# An antibody Fv against a four-helix bundle protein

The binder covered a helical surface of a four-helix bundle protein from Chloroflexota, where exposed aromatic rings lay among basic side chains. The reported gains, losses and neutral effects, like the structures behind them, were all computed rather than measured.

Target sequence: MPVQSLEEIEIFKLAEEISDKWWNIVSSWSPFAKDTIGKQLVRAVDSIGANIAESYGRYHFAEKINHLYYSRGSLYEAKFFARRALKRKLVDQATYDNMLGDLSKLAPMLNAYIKSKRTQKKNA

Starting Fv: VH: QVQLQQWGAGLLKPSETLSLTCAVYGGSIKGYLWSWIRQPPGKGLEWIGEIDSLGTTDYNPSLKSRVTISVDTSKNQFSLKLSSVTAADTAVYYCARFRFRASGFGFQNWGQGTLVTVSS VL: DVVMTQSPLSLPVTPGEPASISCRSSQSLQDELGMYLFDWYLQKPGQSPQLLIYLLETQASGVPDRFSGSGSGTDFTLKISRVEAEDVGVYYCMQSTYTSRTFGQGTKVEIK

Computed backbone of the complex, before any changes:
Amino acid sequence: MPVQSLEEIEIFKLAEEISDKWWNIVSSWSPFAKDTIGKQLVRAVDSIGANIAESYGRYHFAEKINHLYYSRGSLYEAKFFARRALKRKLVDQATYDNMLGDLSKLAPMLNAYIKSKRTQKKNA
Amino acid sequence: QVQLQQWGAGLLKPSETLSLTCAVYGGSIKGYLWSWIRQPPGKGLEWIGEIDSLGTTDYNPSLKSRVTISVDTSKNQFSLKLSSVTAADTAVYYCARFRFRASGFGFQNWGQGTLVTVSS
Amino acid sequence: DVVMTQSPLSLPVTPGEPASISCRSSQSLQDELGMYLFDWYLQKPGQSPQLLIYLLETQASGVPDRFSGSGSGTDFTLKISRVEAEDVGVYYCMQSTYTSRTFGQGTKVEIK
Repeated sequence: MPVQSLEEIEIFKLAEEISDKWWNIVSSWSPFAKDTIGKQLVRAVDSIGANIAESYGRYHFAEKINHLYYSRGSLYEAKFFARRALKRKLVDQATYDNMLGDLSKLAPMLNAYIKSKRTQKKNA
Repeated sequence: QVQLQQWGAGLLKPSETLSLTCAVYGGSIKGYLWSWIRQPPGKGLEWIGEIDSLGTTDYNPSLKSRVTISVDTSKNQFSLKLSSVTAADTAVYYCARFRFRASGFGFQNWGQGTLVTVSS
Repeated sequence: DVVMTQSPLSLPVTPGEPASISCRSSQSLQDELGMYLFDWYLQKPGQSPQLLIYLLETQASGVPDRFSGSGSGTDFTLKISRVEAEDVGVYYCMQSTYTSRTFGQGTKVEIK
């Protein structure tokens, strides 16, 4: 059976699209904002996809599932720093709502992927 | 292994200002939220407020008018001041790190606690 | 402010038997991502509180598998599948979904 590459996994593709979008938002900020909250925001949103990639590269289902839990934690970390950006007026309310929309698309897909891996672990 | 060590005066008279300091060991104060939480004797936990390393604070609305939380990144410390104390402020006061990271969330590290008694 | 109400407030237990603690919030703790910023803490006698469960169901590092969390909306449960003597203390739920973090009033677990 053909093995799906990492780049073909839908949640990974969406995570990368979101990461690139948020990079562009942060790239226009002042040097101080980029070096403080911007760095943390970009690291958090990039970690969503990075943990999916780490899960993909692991052999054992228990390790795969743990990294997907880390990816879900990174989703919430990204939300936290987006809210800090709003509070510090680095994004307006409309931009913040769009950022939450991005995470809201990804969260249910990631949860479904975790459920799929837990089912595969039971049947293995 | 982040560890929190706290200190300050344990006996106050009414109307005085409570002042506590928490030092952070084994890690940087940057990139986390730092909270004060109190517990009156025989009672439950009450969140007082928190600060990040850039000085941004959030306070419990019931205490906000009397609370100041500060951070000193050069000393890797944060502090609590609570003005105009009364007997109702008698409690054990804890400092704690609130973690928002993929590898863990919540109040994962707590100081040892400081009993502050407000006498008449 | 979100009020967190625990029951029971006192829970005598026999070692080896299961135990269950309920926490109810005055409003839904589900955020816009469908997740719950909901924690359980244990304060053993003479100690600072320690984190048991975060994000509704995730065990903190070093916490035994006998502890599990569940719930939705406004109703949440901590279960201990087999109570051990070291599990005595006061258990607190806590929410961070809203800016002002709030704890339940505590459930004292003690051996009978």

Numbering is sequential along each chain and follows no antibody scheme. Binder residues are marked heavy or light. Each design was made from, and compared with, the best so far, called the reference, which was initially the starting Fv.

## Heavy Leu33Lys/Leu54Ala

This pair was predicted to be harmful and was dropped. Heavy Leu33, in CDR-H1, had packed on target Phe80, and heavy Leu54, in CDR-H2, on target Thr36 and Arg88. Neither replacement kept a steady contact, and neighbouring polar links to target Arg88 disappeared. Lost hydrophobic packing was a likely cause, though either swap could have been responsible.

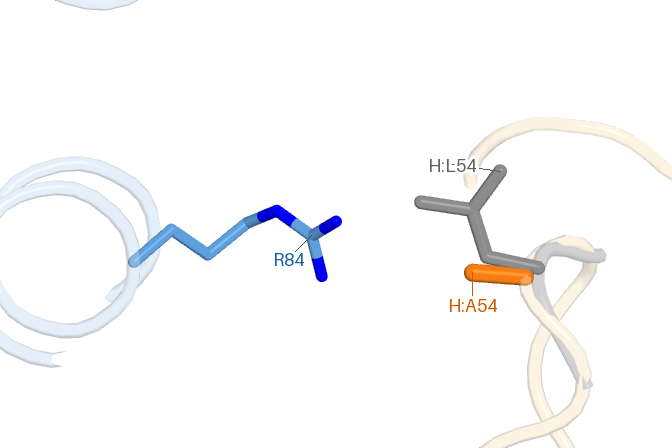
Heavy Leu54Ala near target Arg84, with the old binder laid onto the new pose; in close-ups the old side chain is gray, the new one orange and target residues blue. Here and below, any dashes link polar atoms that lie close in one sampled model; some don't hold up in repeat predictions, and the text doesn't count them.

## Heavy Asp58Pro/Arg101Val/Ala102Phe and light Asp31Val

The design scored far below the reference and was discarded. Its pose was too uncertain to interpret. Three swaps removed salt bridges: heavy Asp58 to target Arg84 and Lys87, heavy Arg101 to target Glu77, and light Asp31 to target Lys79. The fourth put a ring where heavy Ala102 had nestled against target Tyr70, Gly73 and Ser74, possibly crowding the helix.

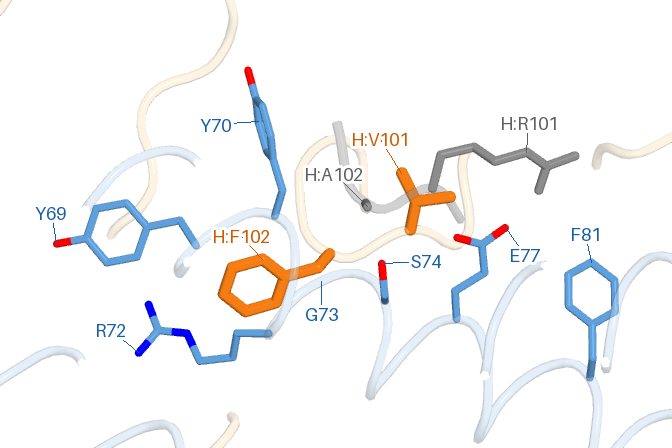
Heavy Ala102Phe/Arg101Val laid onto the reference pose, near target Tyr70, Gly73, Ser74 and Glu77.

## Heavy Asp52Glu/Phe100Tyr

These conservative swaps were predicted to be tolerated, leaving the reference unchanged. Heavy Glu52 preserved the salt bridges to target Arg84 and Arg88, while heavy Tyr100, in CDR-H3, kept the packing on target Phe80 and added Phe81. Heavy Asp58 lost its salt bridges without a net penalty, suggesting that they were dispensable.

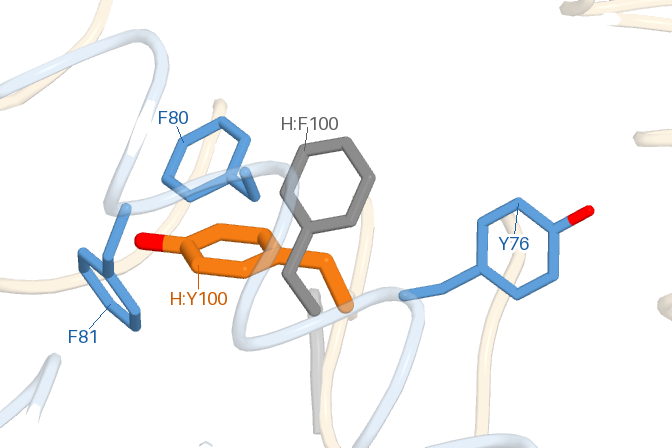
Heavy Phe100Tyr beside target Tyr76, Phe80 and Phe81.

## Heavy Thr56Asp and light Leu37Met

The design scored level with the reference and was not kept. Heavy Thr56 had packed on target Arg84 and hydrogen-bonded to Arg88; aspartate formed salt bridges with both. Light Met37 lay against target Tyr76, as leucine had. Exposed ion pairs must pay for displacing water, which may explain why better charge matching brought no gain.

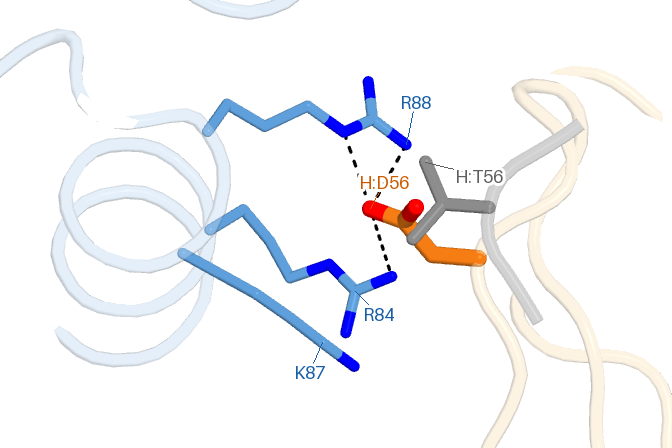
Heavy Thr56Asp among target Arg84, Lys87 and Arg88.

## Heavy Leu54Ser and light Asp31Ile

This combination was predicted to be severely damaging and was rejected. No reliable pose emerged. Serine removed the bulk that had rested on target Thr36 and Arg88, and isoleucine, in CDR-L1, could not pair with target Lys79. Both positions had already featured in unfavourable designs, so blame remained divided.

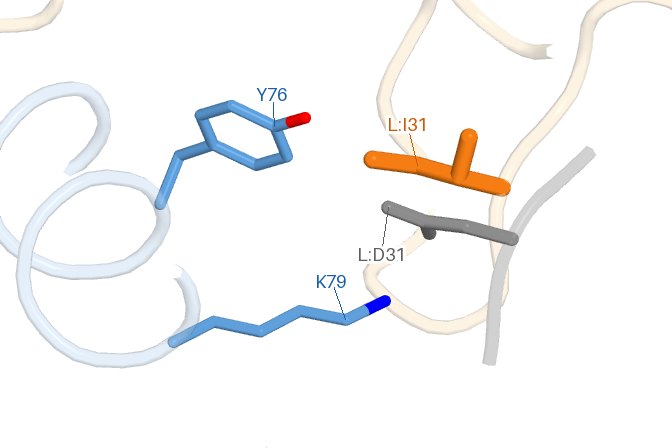
Light Asp31Ile near target Tyr76 and Lys79.

## Heavy Phe100Lys and light Leu33Lys

The two lysines were expected to hurt greatly, and the reference stood. Heavy Phe100 had covered target Phe80, while light Leu33 had sat among target Tyr76, Lys79, Leu103 and Ser104. The new pose was uncertain, but positive charges plausibly suited neither greasy site on an already basic surface.

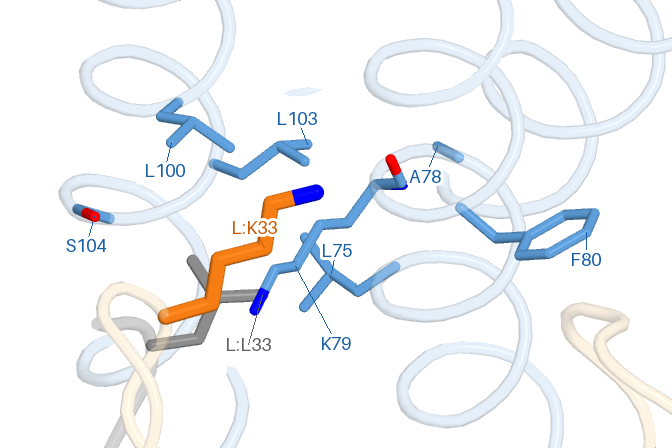
Light Leu33Lys laid onto the reference pose, near target Leu75, Lys79, Leu100, Leu103 and Ser104.

## Heavy Thr56Asp/Thr57Ile and light Leu37Met/Arg101Lys

Together these were predicted to be harmless, but none was adopted. Heavy Asp56 now paired with target Lys87 as well as Arg84 and Arg88, and light Met37 again met target Tyr76. Heavy 57 only grazed target Lys87 before and after, and light 101 stayed without a steady contact. Again, extra salt bridges brought no advantage.

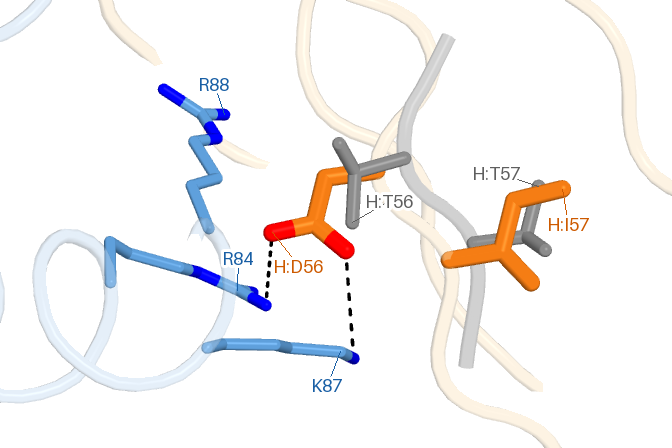
Heavy Thr56Asp/Thr57Ile beside target Arg84, Lys87 and Arg88.

## Heavy Leu54Phe/Thr56Asp/Ser103Lys and light Thr58Val

Predicted to be advantageous, this design became the reference. Heavy Phe54 packed on target Ile37 and Arg88, where leucine had met Thr36 and Arg88. Heavy Lys103 rested on target Tyr70, which serine had scarcely reached, and light Val58, in CDR-L2, gained a contact with target Tyr69. Heavy Asp56 bridged to target Arg84 and Arg88 as heavy Asp58 lost its ion pairs. Because Thr56Asp had appeared in neutral designs, the added packing seemed the likelier benefit, though no swap was isolated.

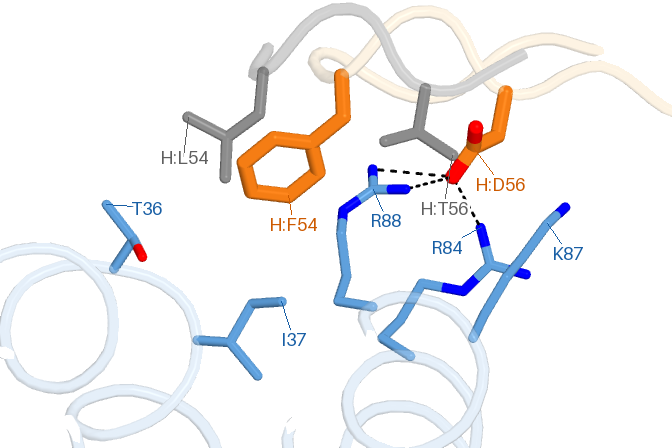
Heavy Thr56Asp/Leu54Phe with target Thr36, Ile37, Arg84, Lys87 and Arg88.

## Heavy Arg101Lys and light Leu33Phe

This pair scored about the same as the new reference and was set aside. Heavy Lys101 retained the salt bridge to target Glu77 without arginine's close approach to target Arg43. Light Phe33 kept leucine's contacts with target Tyr76, Leu103 and Ser104 and extended to Leu75, Lys79 and Ala107. The site evidently accepted a ring, but the contacts did not explain the lack of gain.

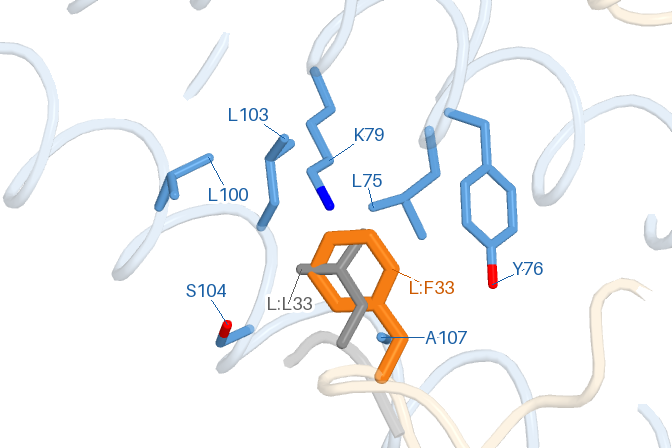
Light Leu33Phe among target Leu75, Tyr76, Lys79, Leu103, Ser104 and Ala107.

## Heavy Leu33Val/Ala102Asp and light Leu37Ile/Leu55Ile

All four were predicted to be tolerated in combination, and the reference was retained. Heavy Val33 still touched target Phe80, and both light isoleucines still touched target Tyr76. Heavy Asp102 kept alanine's packing on target Tyr70 and Ser74 and gained a hydrogen bond to target Asn51, perhaps offset by repulsion from nearby target Glu77.

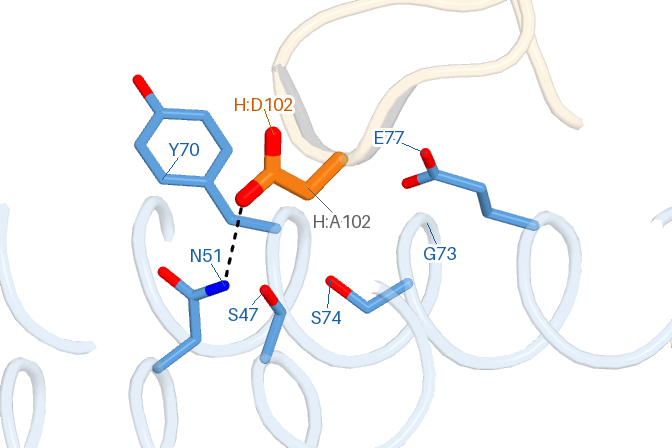
Heavy Ala102Asp near target Asn51, Tyr70, Ser74 and Glu77.

## Light Asp31Met/Leu37Met

The design fell far below the reference and was abandoned. In the reference, light Asp31 hydrogen-bonded to target Tyr76, and both it and light Leu37 packed on that ring; the variant had no dependable pose. Since Leu37Met had been tolerated earlier, suspicion fell on losing the aspartate. Valine, isoleucine and methionine at light 31 had now each accompanied a large drop.

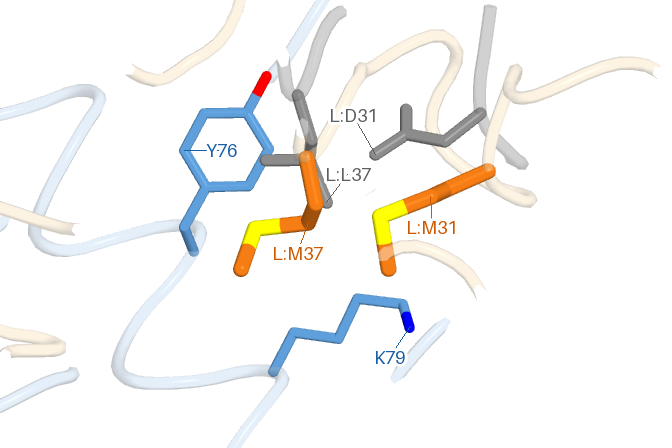
Light Asp31Met/Leu37Met near target Tyr76 and Lys79.

## Heavy Leu33Phe and light Leu37Met

These swaps were expected to help, and both entered the reference. Heavy Phe33 replaced aliphatic packing on target Phe80 with contact between rings, while light Met37 stayed on target Tyr76. Nearby, heavy Phe100 gained target Tyr76 but lost Phe81, and the heavy Ala102 backbone hydrogen-bonded to target Glu77. The methionine's neutral history pointed to the phenylalanine, although it was never tested alone.

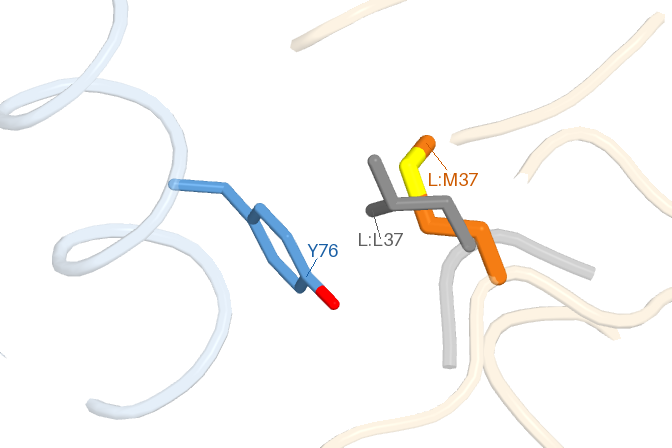
Light Leu37Met against target Tyr76.

## Heavy Ser53Pro/Arg99Tyr

This design scored above the reference and replaced it. Heavy Ser53 had made no steady contact, whereas proline packed on target Phe80 and may have stiffened CDR-H2. Adjacent heavy Phe54 gained target Phe81. Heavy 99 had no lasting target contact as either residue, so any contribution was probably indirect. The gain came despite heavy Arg101 losing its salt bridge to target Glu77.

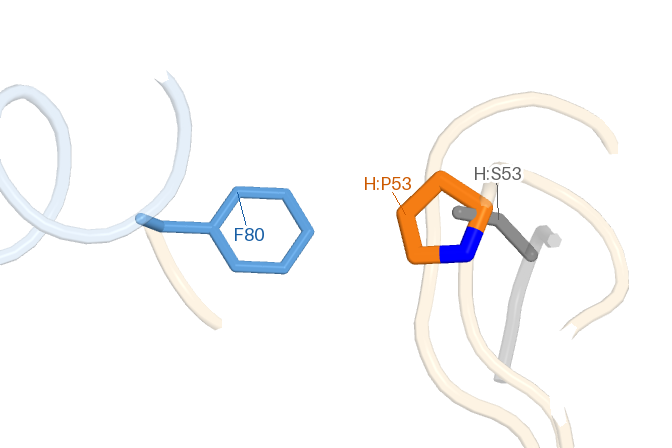
Heavy Ser53Pro beside target Phe80.

## Heavy Asp56Glu and light Leu55Trp

The larger side chains were predicted to be damaging and were not retained. Heavy Glu56 kept the salt bridge to target Lys87 but merely packed on Arg84, with which aspartate had paired. Light Trp55 touched target Arg72, Gly73 and Tyr76 but lacked leucine's backbone hydrogen bond to Arg72. Light-chain hydrogen bonds to target Tyr69 and Ser104 also vanished, suggesting that the indole had nudged that chain aside.

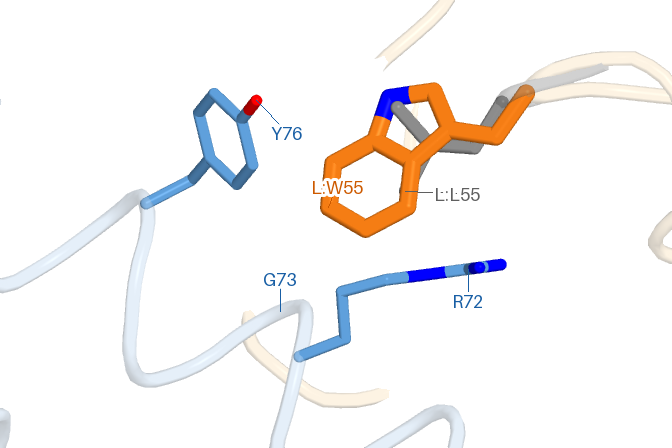
Light Leu55Trp against target Arg72, Gly73 and Tyr76.

## The final design

The best design carried heavy Leu33Phe/Ser53Pro/Leu54Phe/Thr56Asp/Arg99Tyr/Ser103Lys and light Leu37Met/Thr58Val. It scored far above the starting Fv, with a confidently modelled interface.

Final Fv: VH: QVQLQQWGAGLLKPSETLSLTCAVYGGSIKGYFWSWIRQPPGKGLEWIGEIDPFGDTDYNPSLKSRVTISVDTSKNQFSLKLSSVTAADTAVYYCARFYFRAKGFGFQNWGQGTLVTVSS VL: DVVMTQSPLSLPVTPGEPASISCRSSQSLQDELGMYMFDWYLQKPGQSPQLLIYLLEVQASGVPDRFSGSGSGTDFTLKISRVEAEDVGVYYCMQSTYTSRTFGQGTKVEIK

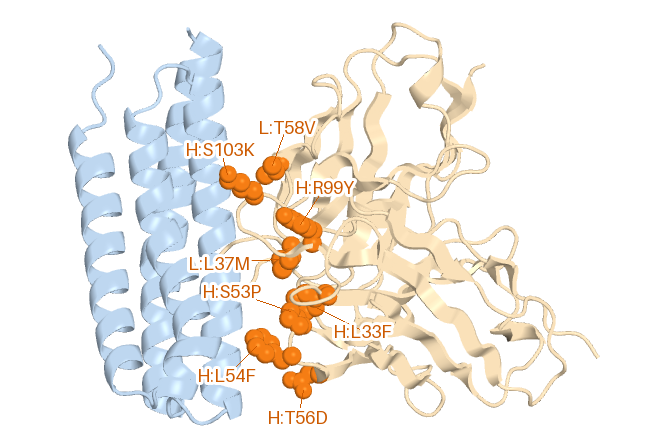
The final complex, with the target pale blue, the binder pale orange and side chains that differ from the start as orange spheres.

## What the target wants from a binder

The predictions favoured hydrophobic cover for the target's exposed rings. Target Phe80 was best served by phenylalanines at heavy 33, 54 and 100 with proline at heavy 53. Target Tyr76 took heavy Phe100 and Phe105 and nonpolar residues at light 33, 35, 37 and 55. Light Val58 and heavy Lys103 extended the packing to target Tyr69 and Tyr70.

Acidic residues suited the basic rim: light Glu32 at target Lys79, light Glu57 at target Arg72 and Arg118, and heavy Asp56 at target Arg84 and Lys87, though extra salt bridges did not by themselves bring gains. Light Asp31 appeared especially worth preserving.

With the caveat that swaps were always tested in combination, the predictions argued against hydrophobic residues at light 31, lysine at heavy 33, heavy 100 or light 33, small residues at heavy 54, and large rings at heavy 102 or light 55, close to target Gly73.